# Mutating an antibody Fv against an AraC family regulator

The starting design was an antibody Fv that sat against a helical surface of an AraC family transcriptional regulator from Pseudomonadota and also held the C-terminal tail of the modelled chain. All complexes described here were computed, so the outcomes drawn from them are predictions, not measurements.

Target sequence: MALRKFHEDPARAWSVAQLAREAALSRSGFFERFSRVMGVSPMTYLLTWRMALAKQWLCQDKMAVSEVAQRTGYGSSSTFTVAFTRHTGVSPARYGRTKTPVIAAG

Starting design: VH: QVQLQQSGPELVKPGASVKISCKASGYFFDFFYINWVKQRPGQGLEWIGRINPYNGKTNYSEKFKGKATLTADKSSSTAYMHLSSLTSVDSAVYFCARTHLIPLPGGNGPYWGQGTSVTVSS VL: DILLTQSPAILSVSPGERVSLSCRASQSISDYLHWYQQRTNGSPRPLIKYASNLVSGIPSRFSGSGSGTDFTLNINSVESEDIADYFCQQVYSLPLTFGAGTKLELK

Here is the predicted structure of the unmutated complex.
Amino acid sequence: MALRKFHEDPARAWSVAQLAREAALSRSGFFERFSRVMGVSPMTYLLTWRMALAKQWLCQDKMAVSEVAQRTGYGSSSTFTVAFTRHTGVSPARYGRTKTPVIAAG
Amino acid sequence: QVQLQQSGPELVKPGASVKISCKASGYFFDFFYINWVKQRPGQGLEWIGRINPYNGKTNYSEKFKGKATLTADKSSSTAYMHLSSLTSVDSAVYFCARTHLIPLPGGNGPYWGQGTSVTVSS
Amino acid sequence: DILLTQSPAILSVSPGERVSLSCRASQSISDYLHWYQQRTNGSPRPLIKYASNLVSGIPSRFSGSGSGTDFTLNINSVESEDIADYFCQQVYSLPLTFGAGTKLELK
């Protein structure tokens, strides 16, 4: 249930408390269950998911950085750019100009 | 605890078909790929394809297009692989494996089923 | 399709030796490479994900390195339980592909 909420609305400013409420669990209960099933914290998963979407939108859809920032839930293009660059090592603008191969995920 | 339980061994004649099941438990079935992998005796592993159970989308290795058909039943948390027009080269152990929909280095798994032996003999 | 070439095909070792298993990709796959152990009649067991990330529950004597086209699995002191086949897998692009494997055996 809560995992679907992540995927349907990655831009929402999710907190552990909100996700626990959607799952009808305590904060610690949700964190423990999610971490056991997924192998990472809920916030790490959301960040990684947002960055995977951002990569696809920048490279394959050629989406503007400002729109990607909005869709991934960042308050500004500059905040998104800092996070994306930390995650990938490359600015969103440079990333979008490269020929990125299809990532299989696995 | 994540578990993939596959159906039992199959002994079939050439020309027949078989449907292998992979029942998942302990996780959110809809939000992970189920991959299928073939292993012939004394040979390596071959990726057959994968299915996204949420939307039913599949990807197949070109070698297995027309041979394998992947389906998933969300209500029973079960993935299926149908193999058609079986011949001796289809005799193998077939595995299902759960993988994340995105690259996730810190994530758990991949998790593998125990394998299903298929023997095609005349 | 991305070809993964593993060498050597068979490696004979004594307990306590350090071993290195090679996997070479036919094109750059970044760090999108997994290593598996498979014992006789067993399912593949993940050891290393994304070239260097040790899977939870795997002994620390296993480590992985490499990026691009050349990858290495290291076992820093082989134990008898490590006798198995070892496969690499690329998860960079479809179709997913595996190396042919290295059989690790005792002298």
């Amino acid at each position: 249930m809560a995992l679907r909420k992540f995927h349907e609305d990655p831009a929402r400013a999710w907190s552990v408390a909100q996700l626990a409420r959607e799952a009808a669990l305590s904060r610690s209960g949700f964190f423990e269950r999610f971490s056991r099933v997924m192998g990472v914290s809920p916030m790490t998963y959301l960040l990684t998911w947002r960055m995977a979407l951002a990569k696809q939108w920048l490279c394959q859809d050629k989406m503007a950085v400002s729109e990607v920032a909005q869709r991934t839930g960042y308050g500004s293009s500059s905040t998104f750019t800092v996070a994306f660059t930390r995650h990938t090592g490359v600015s969103p603008a440079r990333y979008g100009r490269t020929k990125t191969p299809v990532i299989a995920a696995g | 605890q994540v578990q993939l339980q596959q159906s039992g061994p199959e002994l079939v004649k050439p020309g027949a078909s078989v449907k292998i099941s992979c029942k998942a438990s302990g996780y959110f079935f809809d939000f992970f790929y189920i991959n299928w992998v073939k292993q012939r005796p004394g040979q390596g592993l071959e990726w057959i394809g994968r299915i996204n159970p949420y939307n039913g989308k599949t990807n197949y290795s070109e070698k297995f297009k027309g041979k394998a058909t992947l389906t998933a039943d969300k209500s029973s948390s079960t993935a299926y692989m149908h193999l058609s027009s079986l011949t001796s080269v289809d005799s193998a152990v077939y595995f299902c494996a759960r993988t994340h929909l995105i690259p996730l280095p810190g994530g758990n798994g991949p998790y593998w089923g125990q394998g299903t032996s298929v023997t095609v003999s005349s | 399709d991305i070809l993964l070439t593993q060498s050597p095909a068979i490696l004979s070792v004594s307990p306590g030796e350090r071993v290195s298993l090679s996997c070479r990709a036919s094109q750059s796959i970044s760090d999108y490479l997994h290593w598996y152990q498979q014992r006789t009649n067993g399912s593949p067991r993940p050891l290393i994900k994304y070239a260097s990330n040790l899977v939870s529950g795997i002994p620390s004597r296993f480590s992985g390195s490499g990026s691009g086209t050349d990858f290495t699995l290291n076992i820093n002191s082989v134990e008898s339980e490590d006798i198995a086949d070892y496969f690499c897998q690329q998860v960079y692009s479809l179709p997913l592909t595996f190396g042919a494997g290295t059989k690790l055996e005792l002298k």

Binder residues carry H: for the heavy chain or L: for the light chain, and target residues have no prefix. Numbering is sequential along each chain and follows no antibody scheme.

In CDR-H1, H:F28 rested on L3 and V37, H:F31 on L3, R4 and H7, and H:F32 on M38, while H:D30 formed a salt bridge with R4. In CDR-H3, H:I102 lay against Y45, T48, W49 and A52, and H:L104 against V40, Y45 and T48. H:N108 hydrogen-bonded to the backbone of V37 and M38. At the tail, H:R50 and L:H34 bonded to the backbone of A104 and G106, respectively.

Each variant was made from the best design so far, called the template.

## H:Y54→S

H:Y54→S was expected to strengthen the complex with the target. In CDR-H2, the tyrosine had only grazed R4 and E8, and the serine made no lasting contact. A bulky ring that contributed little may have been awkward to accommodate, although the contacts alone did not explain the gain. This variant became the template.

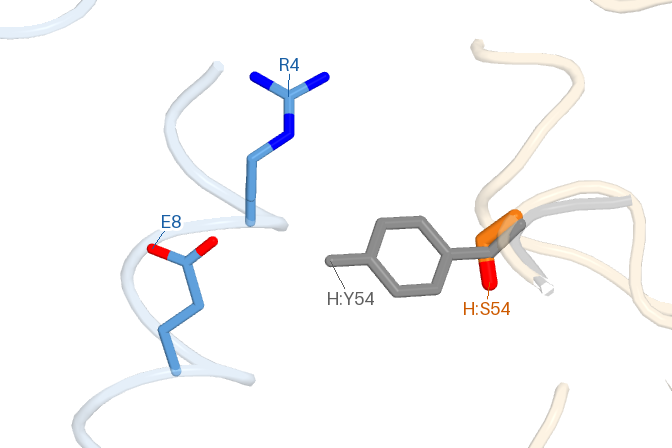
H:Y54→S is shown near R4 and E8, with the old side chain in gray, the new one in orange and target residues in blue. Throughout, dashed lines are the polar contacts of just the one model drawn; the discussion ignores those that don't recur across predictions.

## H:L104→I + H:P105→K + L:Y92→N

Relative to the template, H:L104→I + H:P105→K + L:Y92→N was predicted to be detrimental to binding. In CDR-H3, the isoleucine kept V40 but lost Y45 and T48, and neither proline nor lysine at H:105 engaged the target. Nearby, H:N108 lost its backbone bond to M38. In CDR-L3, the tyrosine's packing on P101 and I103 gave way to a faint touch on V102. A loosened CDR-H3 was a plausible cause, and the template was kept.

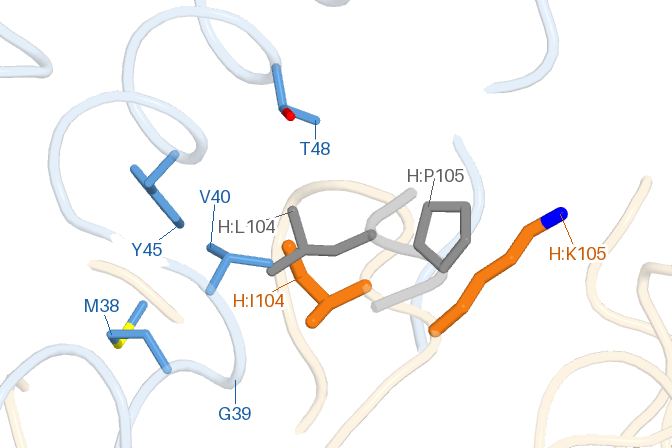
H:L104→I and H:P105→K are shown with M38, G39, V40, Y45 and T48.

## L:Y92→N

Following L:Y92→N alone, the target was predicted to be bound about as well as by the template. The asparagine merely brushed P101, V102 and I103, while H:F28 gained R33 and F34, and H:F31 exchanged R4 for F6. The tyrosine's packing on the tail therefore seemed dispensable, or was offset by these shifts. The template did not change.

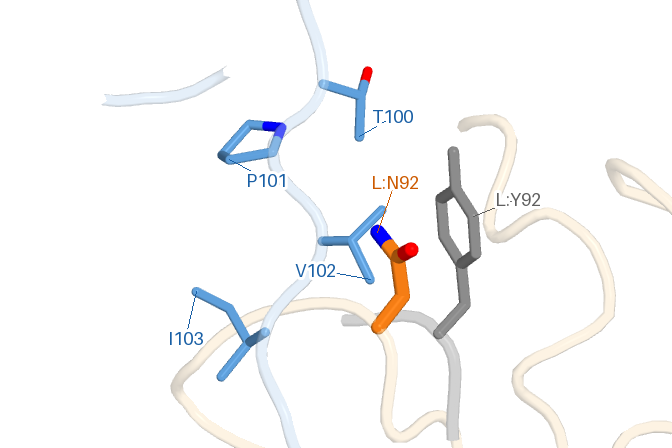
L:Y92→N is shown beside T100, P101, V102 and I103.

## H:L101→Y + H:I102→V + H:G107→P

Introducing H:L101→Y + H:I102→V + H:G107→P gave a large decline in predicted binding. In the template, H:I102 had pressed against Y45, T48 and W49, while H:L101 skimmed H7 and H:G107 skimmed M38, G39 and V40. The variant could not be placed reliably, so its contacts were unknown. Adding a ring, shortening a packed side chain and stiffening the backbone may together have distorted CDR-H3. None of these mutations was kept.

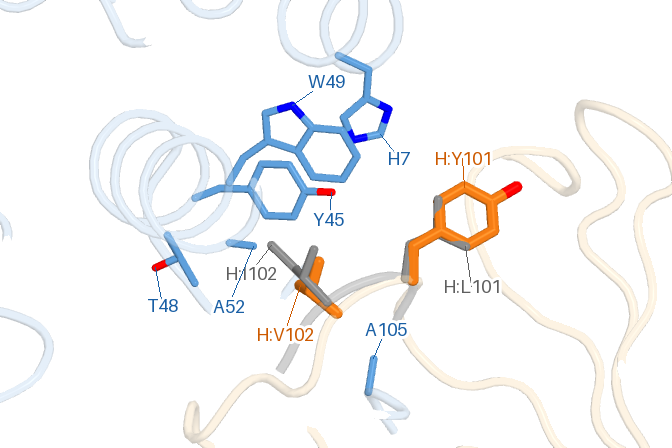
H:I102→V and H:L101→Y are laid onto the template's pose near H7, Y45, T48, W49 and A52.

## H:F31→E + H:G107→Q + L:Y32→V

H:F31→E + H:G107→Q + L:Y32→V was expected to weaken the complex greatly. H:F31 had lain on L3 and R4, H:G107 had been close to M38, and L:Y32 in CDR-L1 had covered I103. No trustworthy arrangement emerged for the variant, which was discarded. A carboxylate would probably suit the nonpolar L3 poorly, but its effect could not be separated from the others.

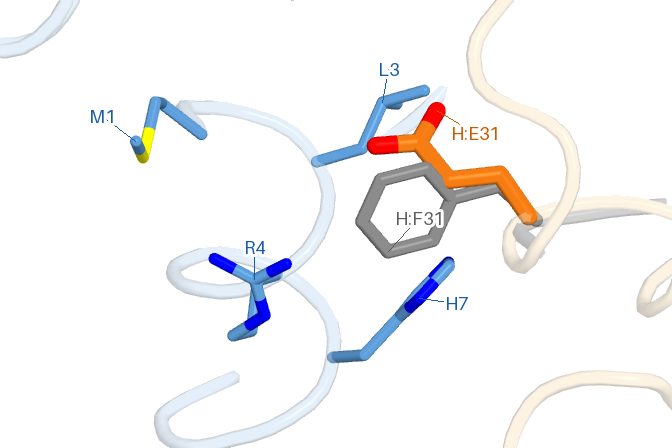
H:F31→E is laid onto the template's pose near M1, L3, R4 and H7.

## H:F28→V + H:L104→N + L:Y92→S

Compared with the template, H:F28→V + H:L104→N + L:Y92→S was likely to be highly detrimental to binding. It put smaller or more polar side chains where H:F28 had met V37, H:L104 had met V40, Y45 and T48, and L:Y92 had met P101 and I103. The variant's position on the target was uncertain, perhaps because several loops lost nonpolar surface at once. The template stood.

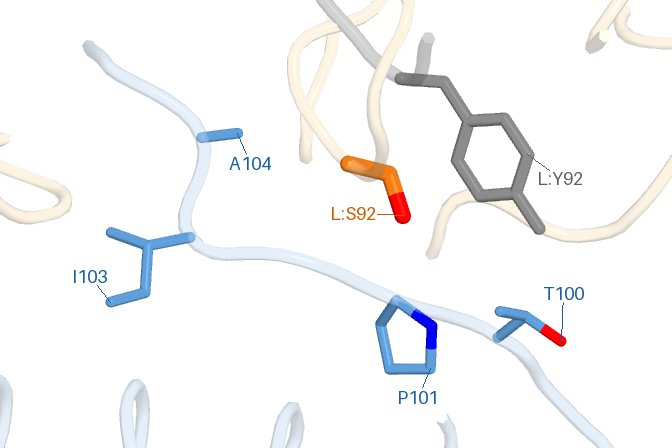
L:Y92→S is shown with T100, P101, I103 and A104.

## H:L104→I

With H:L104→I alone, the target was predicted to be bound less well than by the template. The isoleucine retained V40 and Y45 but missed T48. Elsewhere, L:Y50 lost a hydrogen bond to the G106 backbone, and H:F28 gained M1. Leucine and isoleucine are equal in size but branch at different carbons, so shape appeared to matter here as well as hydrophobicity. The leucine stayed.

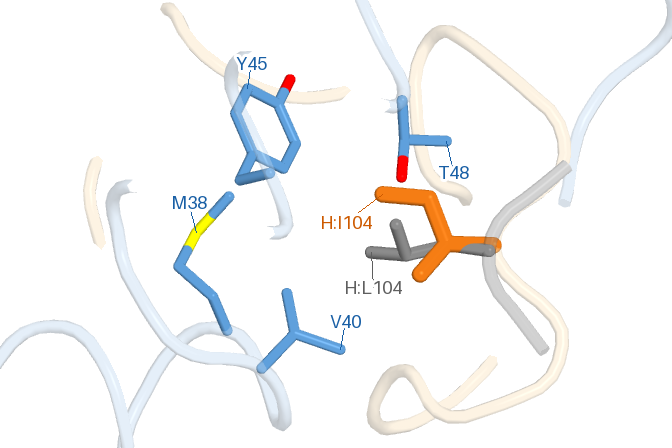
H:L104→I is shown against M38, V40, Y45 and T48.

## H:Y27→G + H:D30→T + L:Y92→N

Introducing H:Y27→G + H:D30→T + L:Y92→N brought a large improvement in predicted binding. The new residues themselves touched little. Glycine at H:27 grazed V37, as the tyrosine had. H:D30, which in this template only brushed R4, became a threonine brushing H7, and L:N92 again gave up firm packing on the tail.

The notable change was at H:F28, which gained M1, F30 and R33, while H:F31 let go of R4. Since L:Y92→N had been neutral alone, one reading is that the CDR-H1 mutations let the loop seat H:F28 more fully, although neither was tested separately. All three were carried forward in the new template.

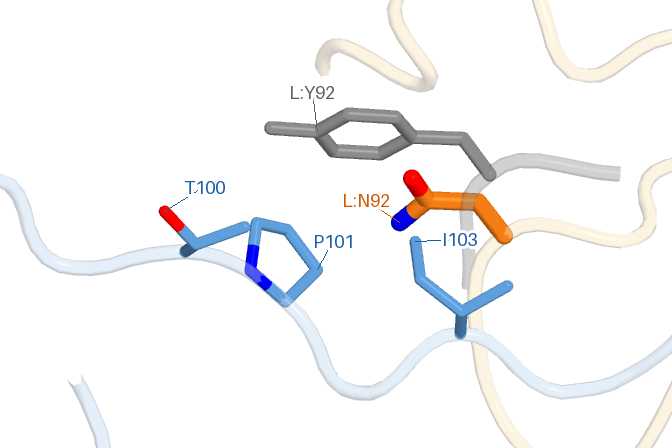
L:Y92→N is shown next to T100, P101 and I103.

## L:Y32→I

L:Y32→I was expected to leave the strength of the complex essentially unchanged. The tyrosine had no persistent contact in this template, whereas the isoleucine reached V102. Meanwhile, H:N108 lost its hydrogen bond to the V37 backbone. The gain and loss may have cancelled, and the mutation was not adopted.

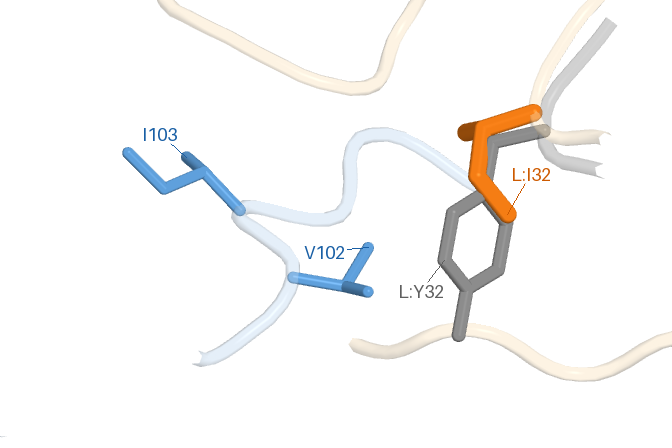
L:Y32→I is shown with V102 and I103.

## H:F31→T + L:Y50→D + L:L96→G

Relative to the template, H:F31→T + L:Y50→D + L:L96→G was predicted to harm binding severely. H:F31 had nestled among L3, F6, H7, F34, M38 and Y45, of which threonine kept only L3. The aspartate in CDR-L2 lost the tyrosine's contact with G106, and the glycine in CDR-L3 scarcely reached A105, where leucine had packed. New hydrogen bonds from H:R98 and H:H100 to the target backbone apparently could not replace so much packing. The variant was dropped.

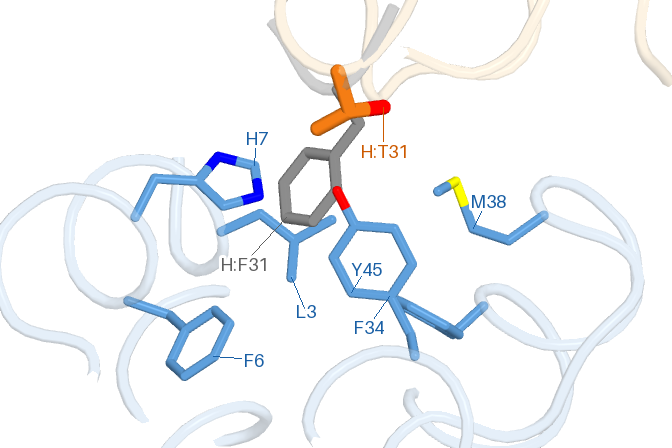
H:F31→T is shown among L3, F6, H7, F34, M38 and Y45.

## H:T30→L + H:F31→R + L:L94→F

Following H:T30→L + H:F31→R + L:L94→F, the target was expected to be bound far more weakly than by the template. The arginine only skimmed F34, M38 and Y45, H:L30 made no stable contact, and H:F28 lost M1 and L3. In CDR-L3, L:F94 did gain I103. Arginine is large, but its flexible chain and charged tip were probably a poor substitute for a ring in this mostly nonpolar site. The template was retained.

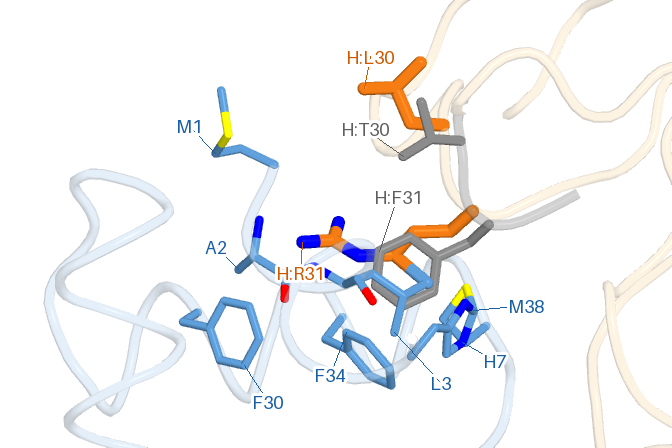
H:F31→R and H:T30→L are shown with M1, L3, H7, F30, F34 and M38.

## H:F28→G + H:T30→Q + H:I102→V

Introducing H:F28→G + H:T30→Q + H:I102→V produced a steep fall in predicted binding. H:F28 had spanned M1, L3, F30, R33, F34 and V37, while glycine hardly reached V37. H:F31 also came away from F6, F34 and M38, suggesting that one ring helped position the other. H:Q30 just grazed M1, and H:V102 kept all the isoleucine's partners. The missing ring was thus the likeliest cause, though not an isolated one, and the variant was set aside.

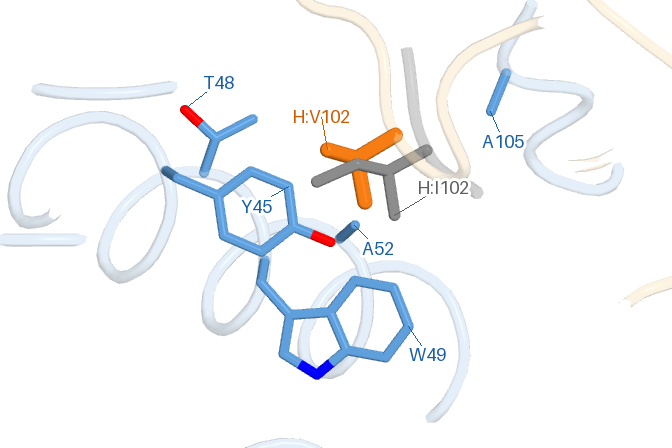
H:I102→V is shown with Y45, T48, W49, A52 and A105.

## H:L104→Q

H:L104→Q was expected to weaken the complex. Glutamine held Y45 and T48 but lost V40. In addition, H:I102 left Y45 and L:H34 lost its bond to G106, although the H:T30 backbone gained one to H7. An amide presumably matched V40 less well than leucine's nonpolar tip. Together with the isoleucine result, this pointed to a site sensitive to both shape and polarity, and leucine remained.

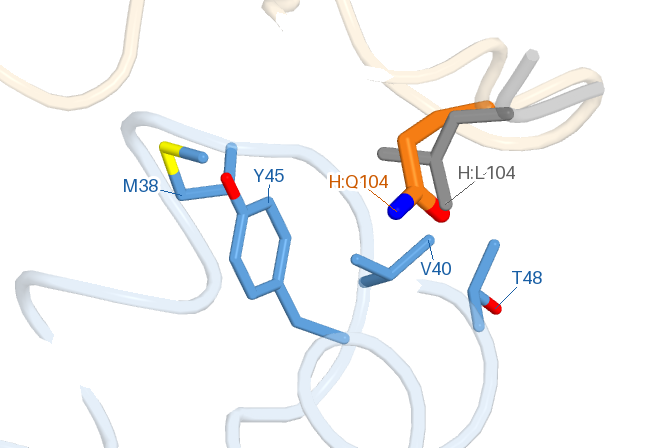
H:L104→Q is shown against M38, V40, Y45 and T48.

## L:L94→F

Compared with the template, L:L94→F was likely to be neutral for binding. The leucine had not engaged the target, whereas the ring lay on I103 and A104. L:V91 also traded packing on A105 for a backbone hydrogen bond to it. Extra contact with a presumably flexible tail may have been worth little, and the mutation was not kept.

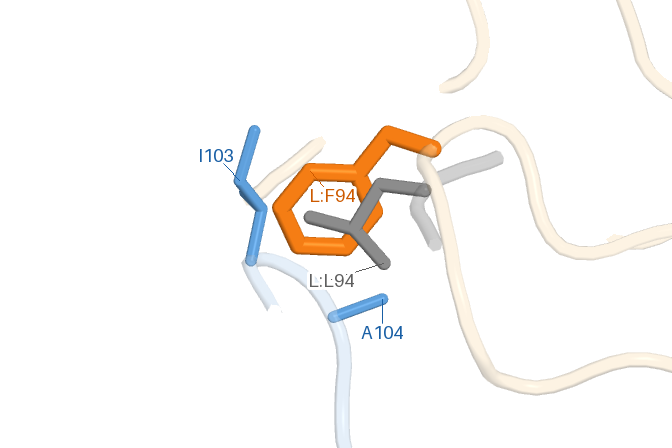
L:L94→F is shown beside I103 and A104.

## L:L94→N

After L:L94→N, the target was predicted to be bound about as well as by the template. Neither side chain made a lasting contact, and H:L101 lost H7 at no evident cost. With aliphatic, aromatic and polar residues faring alike, L:94 appeared to be a tolerant position. The template stayed as it was.

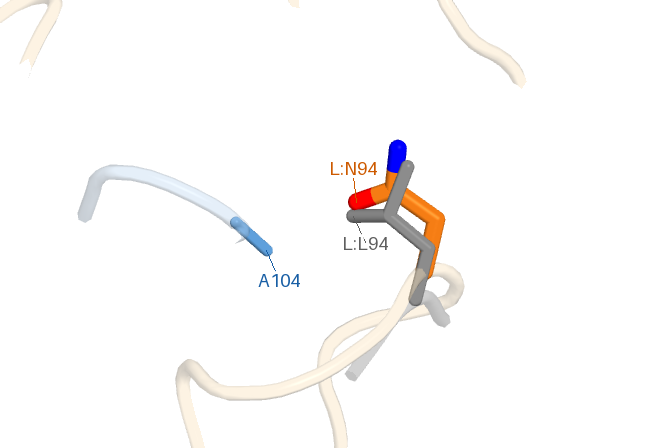
L:L94→N is shown near A104.

## The final design

The best design carried H:Y27→G + H:D30→T + H:Y54→S + L:Y92→N. It was predicted to bind far better than the starting design, with moderate confidence in the modelled interface.

Final design: VH: QVQLQQSGPELVKPGASVKISCKASGGFFTFFYINWVKQRPGQGLEWIGRINPSNGKTNYSEKFKGKATLTADKSSSTAYMHLSSLTSVDSAVYFCARTHLIPLPGGNGPYWGQGTSVTVSS VL: DILLTQSPAILSVSPGERVSLSCRASQSISDYLHWYQQRTNGSPRPLIKYASNLVSGIPSRFSGSGSGTDFTLNINSVESEDIADYFCQQVNSLPLTFGAGTKLELK

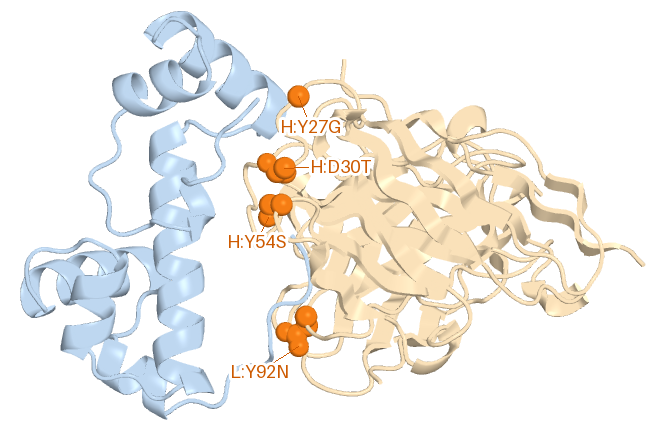
The whole final complex is shown with the target in pale blue, the binder in pale orange and side chains that differ from the start as orange spheres.

## What this target wants from a binder

The predictions favored nonpolar heavy-chain packing on the target's helices. This meant aromatic rings at H:28, against L3, F30, R33, F34 and V37, and at H:31, against L3, F6, H7, F34, M38 and Y45. In CDR-H3, it meant an aliphatic residue at H:102 over Y45, T48, W49 and A52, and leucine at H:104 to span V40, Y45 and T48. Hydrogen bonds from H:N108, H:R50 and L:H34 to the target backbone completed the interface, although these positions were never mutated.

At the edges, the predictions favored small residues: serine at H:54, and glycine at H:27 with threonine at H:30, a pair tested only alongside L:Y92→N. Single mutations at L:32, L:92 and L:94 made little difference, even when they added contact with the tail. The changes to avoid were isoleucine or glutamine at H:104, combinations that replaced either CDR-H1 ring at H:28 or H:31 with a small or charged residue, and the joint remodelling of H:101, H:102 and H:107.